Biochemist: The target is the anti-sigma factor antagonist from Micromonospora globispora.

Target sequence: MGQSSDRFHVEMSVGDLVVDVRAVGEVDIATVGSFRAALWAAPARPVLRVDLSGVRVLSAAGVRALVAAHLRVRARGGELELVDPDPVVARVLRATGLQRVMPVRQSALAGELVPA

Starting nanobody, numbered sequentially along the chain: EVQLQASGGGLVQAGGSLRLSCAASGSNFKIQSWAWYRQSPGKERELVAKSRWGRTDLADSVKGRFTISNDAAKNTVDLQMNSLKPEDTAVYYCNALVFLYRDGSVAVSDVWGQGTQVTVSS

Structural biologist: Every structure and outcome here reflects a computed view of the interface, with nothing measured in a lab.

Biochemist: Is the nanobody mutation S105→Y a gain, a loss or neutral for binding?

Structural biologist: A large predicted loss. S105, in CDR3, only grazes target A60 and R64, and with tyrosine no reliable complex emerges. The rigid ring may fit poorly there. The starting design remains the incumbent.

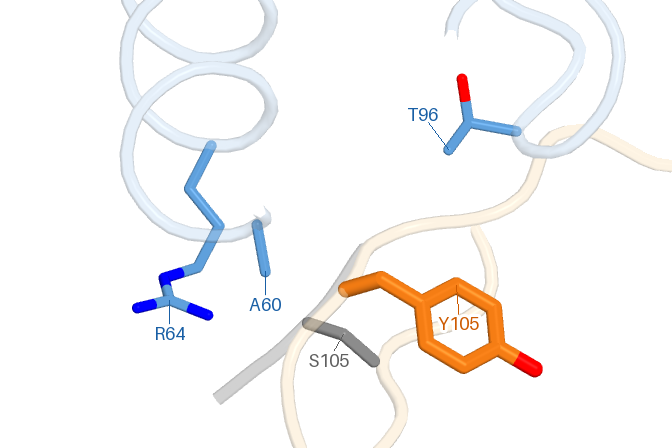
S105→Y near target A60, R64 and T96, with the old side chain gray, the new one orange and target residues blue. These views use one predicted model apiece and draw its polar contacts as dashes; the description keeps to bonds found in a majority of the models.

Biochemist: Following R52→Y and F99→I together, how does the mutant compare with the incumbent?

Structural biologist: It is predicted to bind far worse, with no dependable pose. R52, in CDR2, brushes target R100, while F99, in CDR3, lies against target V67, H70, L71 and V101. Isoleucine may cover that largely hydrophobic patch poorly, but either mutation could be responsible.

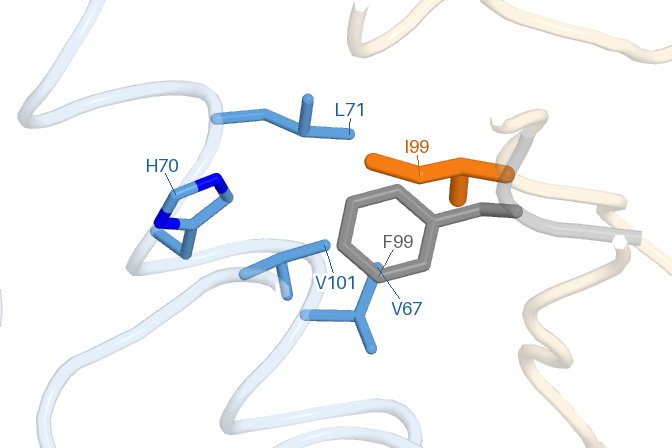
F99→I overlaid on the earlier pose, with target V67, H70, L71 and V101.

Biochemist: By your best estimate, does D110→N strengthen, weaken or preserve binding?

Structural biologist: It weakens it greatly, by this estimate. D110, in CDR3, forms a salt bridge with target R100. Asparagine is similar in size but neutral, and the pose becomes uncertain, suggesting that the charge matters.

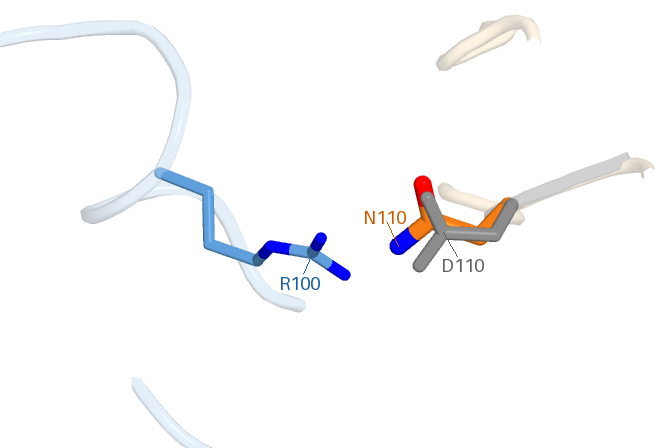
D110→N overlaid on the earlier pose, with target R100.

Biochemist: Would you label S105→Q a gain, a loss or neutral?

Structural biologist: A predicted gain. Like serine, glutamine only skims target A60 and R64, but the backbone of neighbouring G104 gains a hydrogen bond to that arginine. The benefit may come indirectly, through how the loop sits. This mutant becomes the incumbent.

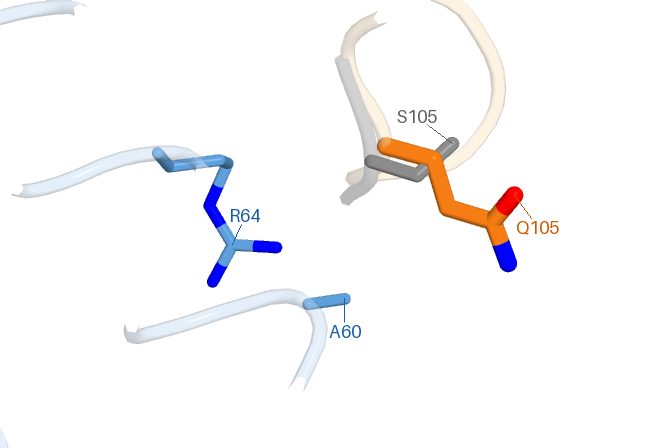
S105→Q beside target A60 and R64.

Biochemist: With A107→S and D110→F, how does binding compare?

Structural biologist: It is expected to be far worse, and the placement is unreliable. Serine adds polarity where CDR3's A107 rests on target T96, and phenylalanine cannot make the salt bridge to target R100. Losing that charge could suffice, so serine's effect remains unknown.

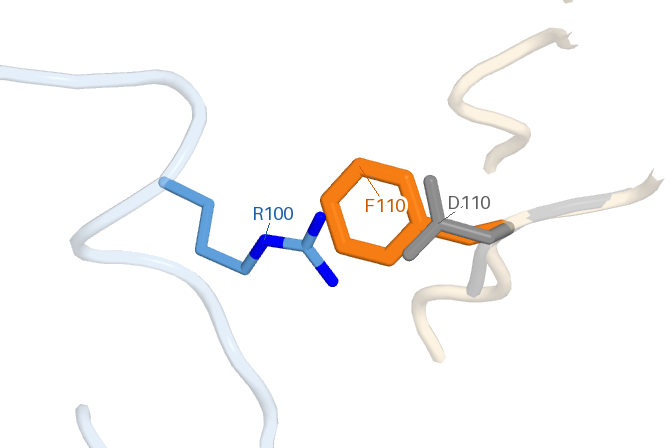
D110→F overlaid on the earlier pose, with target R100.

Biochemist: What is your estimate for Q32→D with W53→G?

Structural biologist: Binding strengthens, by this estimate, and both mutations carry forward. In CDR1, D32 keeps glutamine's hydrogen bond to target H70 and contact with V101, adding a salt bridge and a backbone hydrogen bond to target R74. In CDR2, glycine gives up tryptophan's packing against target H70, R74 and V101. The nanobody's R52 now leans on R74, despite their like charges, and shifts its hydrogen bond from the target backbone at R100 to V101. This pair alone cannot apportion the credit.

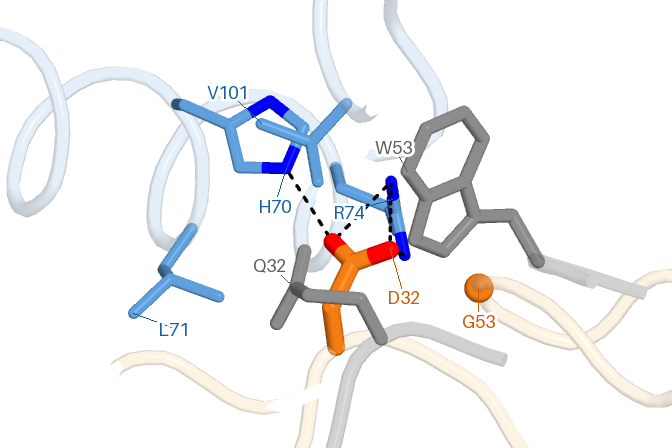
Q32→D and W53→G near target H70, L71, R74 and V101.

Biochemist: Gain, loss or neutral for D32→Q?

Structural biologist: A large predicted loss, leaving no trustworthy pose. Glutamine serves alongside W53, but with G53 the interface apparently depends on aspartate, perhaps for its attraction to target R74. That points to aspartate as the helpful half of the pair.

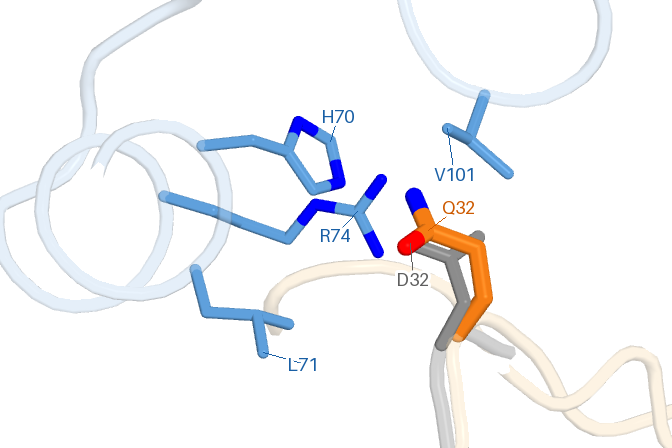
D32→Q overlaid on the earlier pose, with target H70, L71, R74 and V101.

Biochemist: Following D32→Y, how does the mutant compare?

Structural biologist: It is predicted to bind far worse, again without a convincing placement. Tyrosine cannot form the salt bridge to target R74, and its hydroxyl probably reaches too far to reproduce the hydrogen bond to target H70.

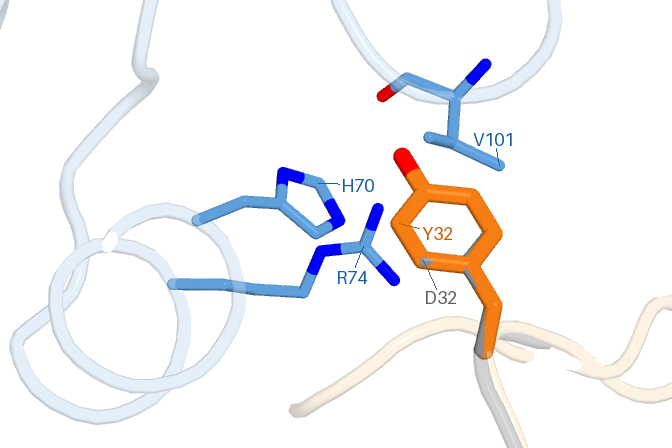
D32→Y overlaid on the earlier pose, with target H70, R74 and V101.

Biochemist: Does F99→L strengthen, weaken or preserve binding?

Structural biologist: It weakens it, by this estimate. Leucine holds on to target V67 and L71 but loses H70 and V101, so hydrophobicity without the ring's reach seems insufficient. Elsewhere, the nanobody's K30 loses its packing on target L71, while its L97 gains contact with target R100.

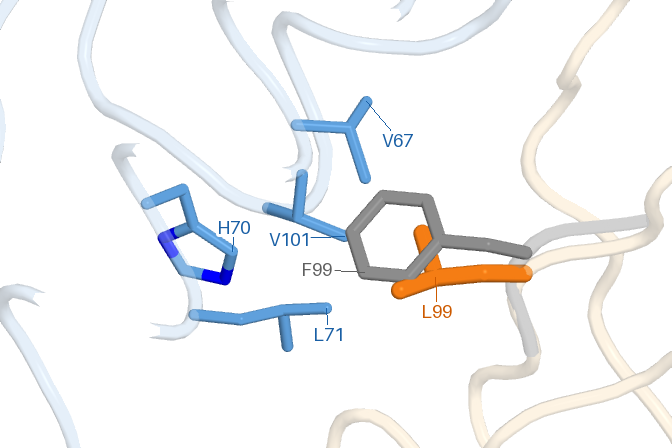
F99→L among target V67, H70, L71 and V101.

Biochemist: How would you label L97→F?

Structural biologist: A large predicted loss. In the incumbent, this CDR3 leucine only lightly touches target R100 and V101, yet phenylalanine yields no reliable complex. A bigger ring might crowd the loop, though those sparse contacts do not explain it.

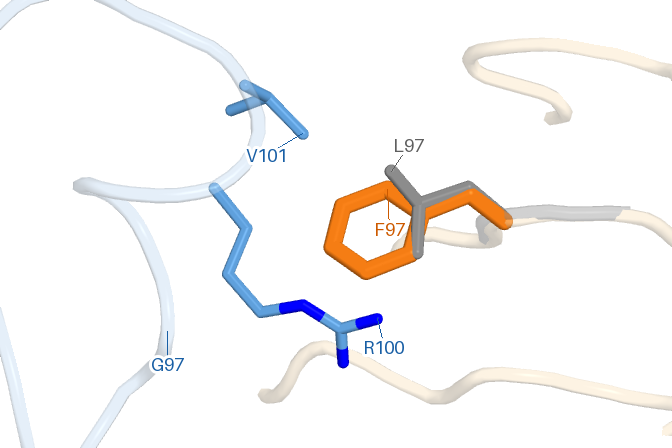
L97→F overlaid on the earlier pose, with target G97, R100 and V101.

Biochemist: Following G53→W, how does binding compare with the incumbent's?

Structural biologist: It is predicted to be better, making this the new incumbent. Glycine scarcely meets target R74, whereas tryptophan lies against both R74 and L71. The nanobody's D32 loses its salt bridge and backbone hydrogen bond to R74, and R52 stops packing there. The broad ring apparently more than repays those losses.

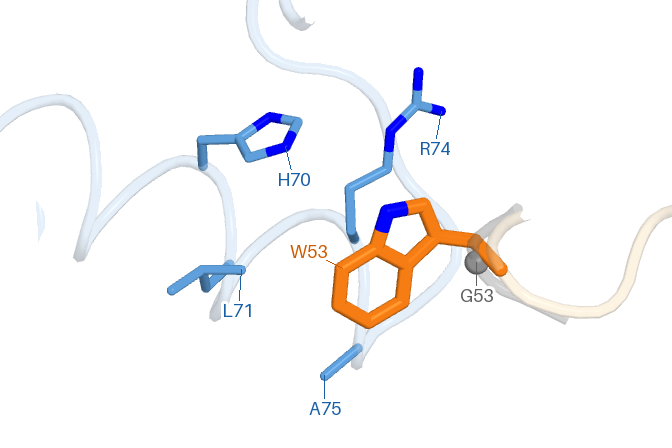
G53→W near target H70, L71, R74 and A75.

Biochemist: What is your best estimate for K30→I with Y101→F?

Structural biologist: Binding is roughly preserved, by this estimate. In CDR1, isoleucine settles against target L71, which lysine only grazes. In CDR3, phenylalanine packs against target V67, where tyrosine just brushes V67 and L71. The closer hydrophobic contacts bring no net gain, so the incumbent stays.

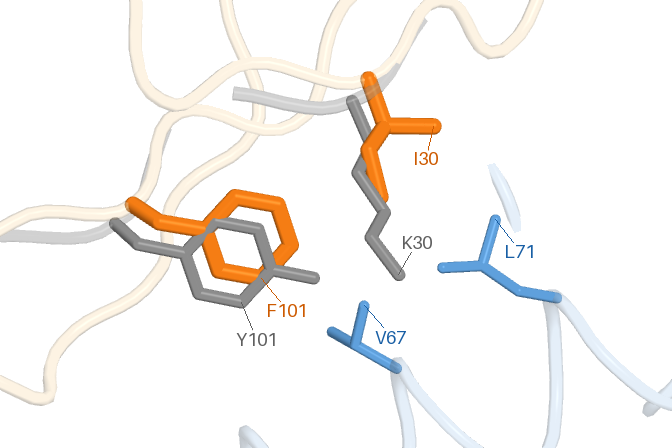
Y101→F and K30→I beside target V67 and L71.

Biochemist: And Y101→F alone: gain, loss or neutral?

Structural biologist: A predicted loss. Phenylalanine again sits closer against target V67, so the contacts do not explain the cost of removing the hydroxyl. The comparison suggests that K30→I offsets that cost in the double mutant.

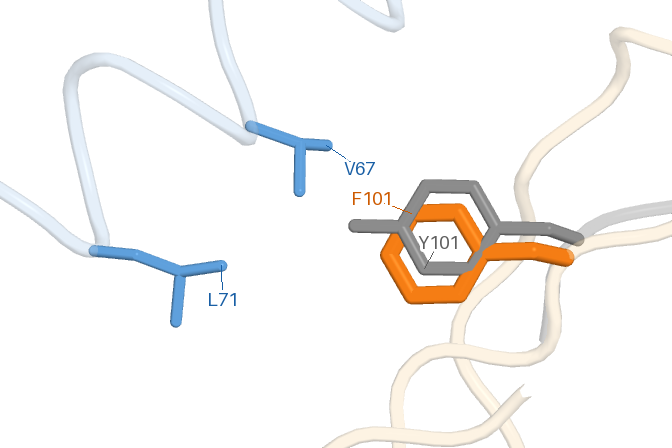
Y101→F beside target V67 and L71.

Biochemist: How does F99→I on its own compare?

Structural biologist: It is expected to bind worse. Of the ring's target partners, isoleucine keeps only V67. The nanobody's V106 and A107 also lose their packing on target V63 and T96, respectively, suggesting that F99 helps seat the rest of CDR3.

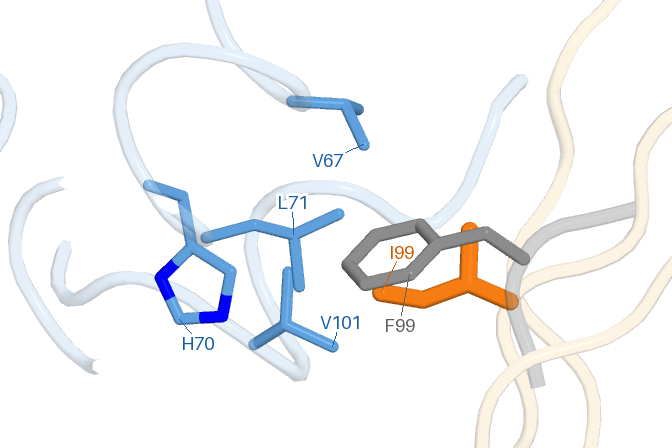
F99→I among target V67, H70, L71 and V101.

Biochemist: Does F99→H strengthen, weaken or preserve binding?

Structural biologist: It weakens it greatly, by this estimate, with no credible pose. Histidine is aromatic but smaller and polar, probably a poor match for target V67, L71 and V101. The smaller hydrophobic side chains fare less badly.

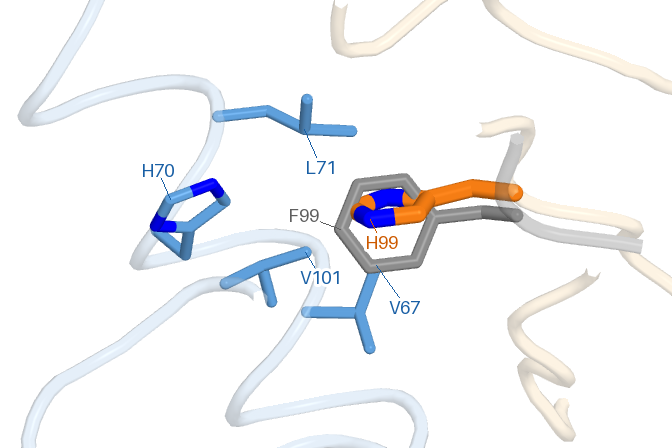
F99→H overlaid on the earlier pose, with target V67, H70, L71 and V101.

Biochemist: Which label fits D32→A?

Structural biologist: A large predicted loss. Alanine still touches target V101 but cannot hydrogen-bond to target H70. The nanobody's R52 also moves away from target R74 and loses its bond to the V101 backbone, while its V108 loses contact with target R100. Aspartate seems to organize this region even without a salt bridge.

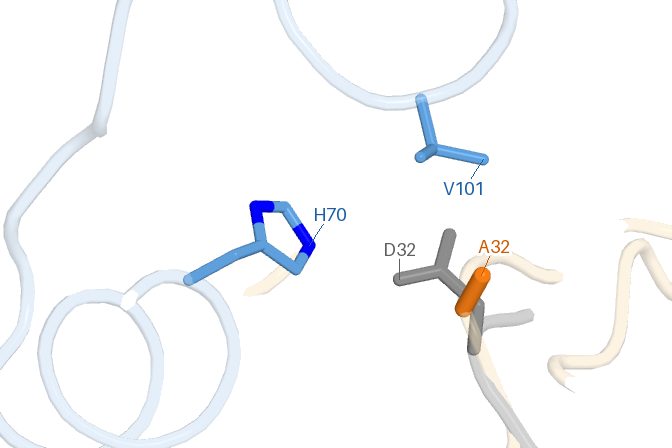
D32→A beside target H70 and V101.

Biochemist: Following W53→S, how does the mutant compare?

Structural biologist: It is predicted to bind worse. Serine touches and hydrogen-bonds to target R74 but loses L71. The nanobody's D32 regains its salt bridge to R74, R52 packs there again, and R55 pairs with target E79. As with glycine, extra polar contacts apparently cannot replace tryptophan's packing.

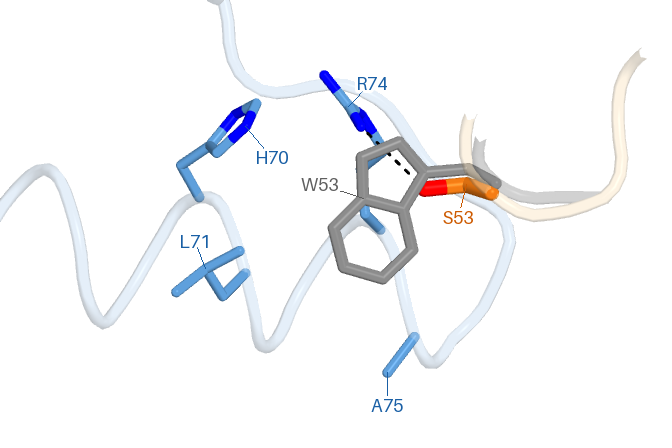
W53→S near target H70, L71, R74 and A75.

Biochemist: What is your estimate for R52→H with D110→N?

Structural biologist: Binding weakens greatly, by this estimate. Histidine eases the like-charge pairing with target R74 but loses the hydrogen bond to the target's V101 backbone. Asparagine trades the salt bridge with target R100 for a faint touch. Since D110→N is damaging by itself in the starting design, histidine's share is unclear.

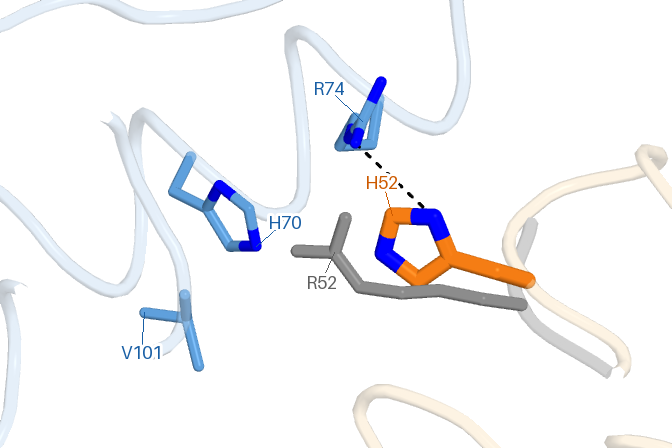
R52→H near target H70, R74 and V101.

Biochemist: Gain, loss or neutral for D32→L with V108→H?

Structural biologist: A large predicted loss, with no dependable pose. Leucine cannot hydrogen-bond to target H70. V108, in CDR3, makes a backbone-to-backbone hydrogen bond with target T96 and nestles among G97, L98, R100 and V101, where histidine may be too bulky and polar. Either mutation could account for the result.

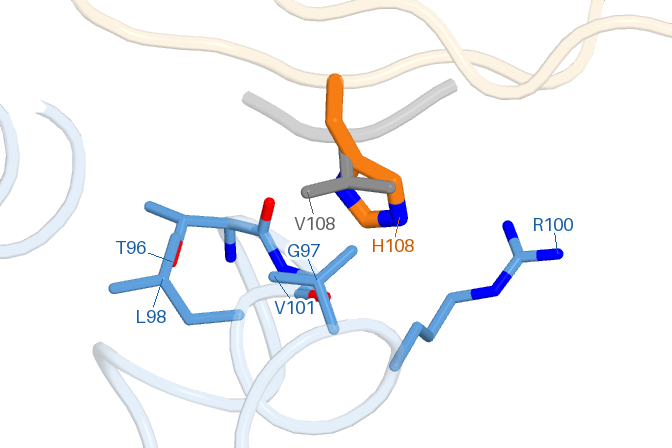
V108→H overlaid on the earlier pose, with target T96, G97, L98, R100 and V101.

Biochemist: Which design ranks best overall?

Structural biologist: The incumbent, carrying Q32→D and S105→Q, with W53 restored. It is predicted to bind far better than the starting design, with a confidently modelled interface.

Final sequence: EVQLQASGGGLVQAGGSLRLSCAASGSNFKIDSWAWYRQSPGKERELVAKSRWGRTDLADSVKGRFTISNDAAKNTVDLQMNSLKPEDTAVYYCNALVFLYRDGQVAVSDVWGQGTQVTVSS

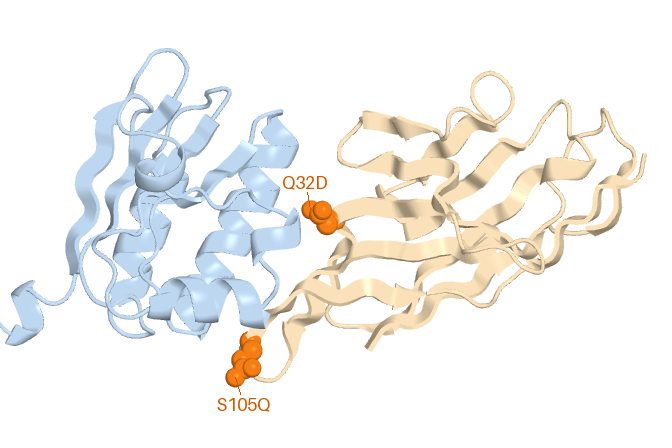
The final complex, target pale blue and nanobody pale orange, with side chains that differ from the start as orange spheres.

Biochemist: What does this target want from a binder?

Structural biologist: The predictions favor hydrophobic cover on its helices, flanked by well-placed polar anchors. The nanobody's F99 spans target V67, H70, L71 and V101, and its W53 covers target L71 and R74. Aspartate is preferred at nanobody position 32, to hydrogen-bond with target H70, and at 110, to pair with target R100. Glutamine at 105 is favored, possibly because it lets G104 bond to target R64. The nanobody's compact V106, A107 and V108 line the surface around target V63 and T96 to V101, though none is varied alone.

The predictions disfavor smaller or polar residues at nanobody positions 53 and 99, removing either aspartate, phenylalanine at 97, tyrosine at 105, and phenylalanine at 101 on its own. They also caution against trading broad packing for extra salt bridges.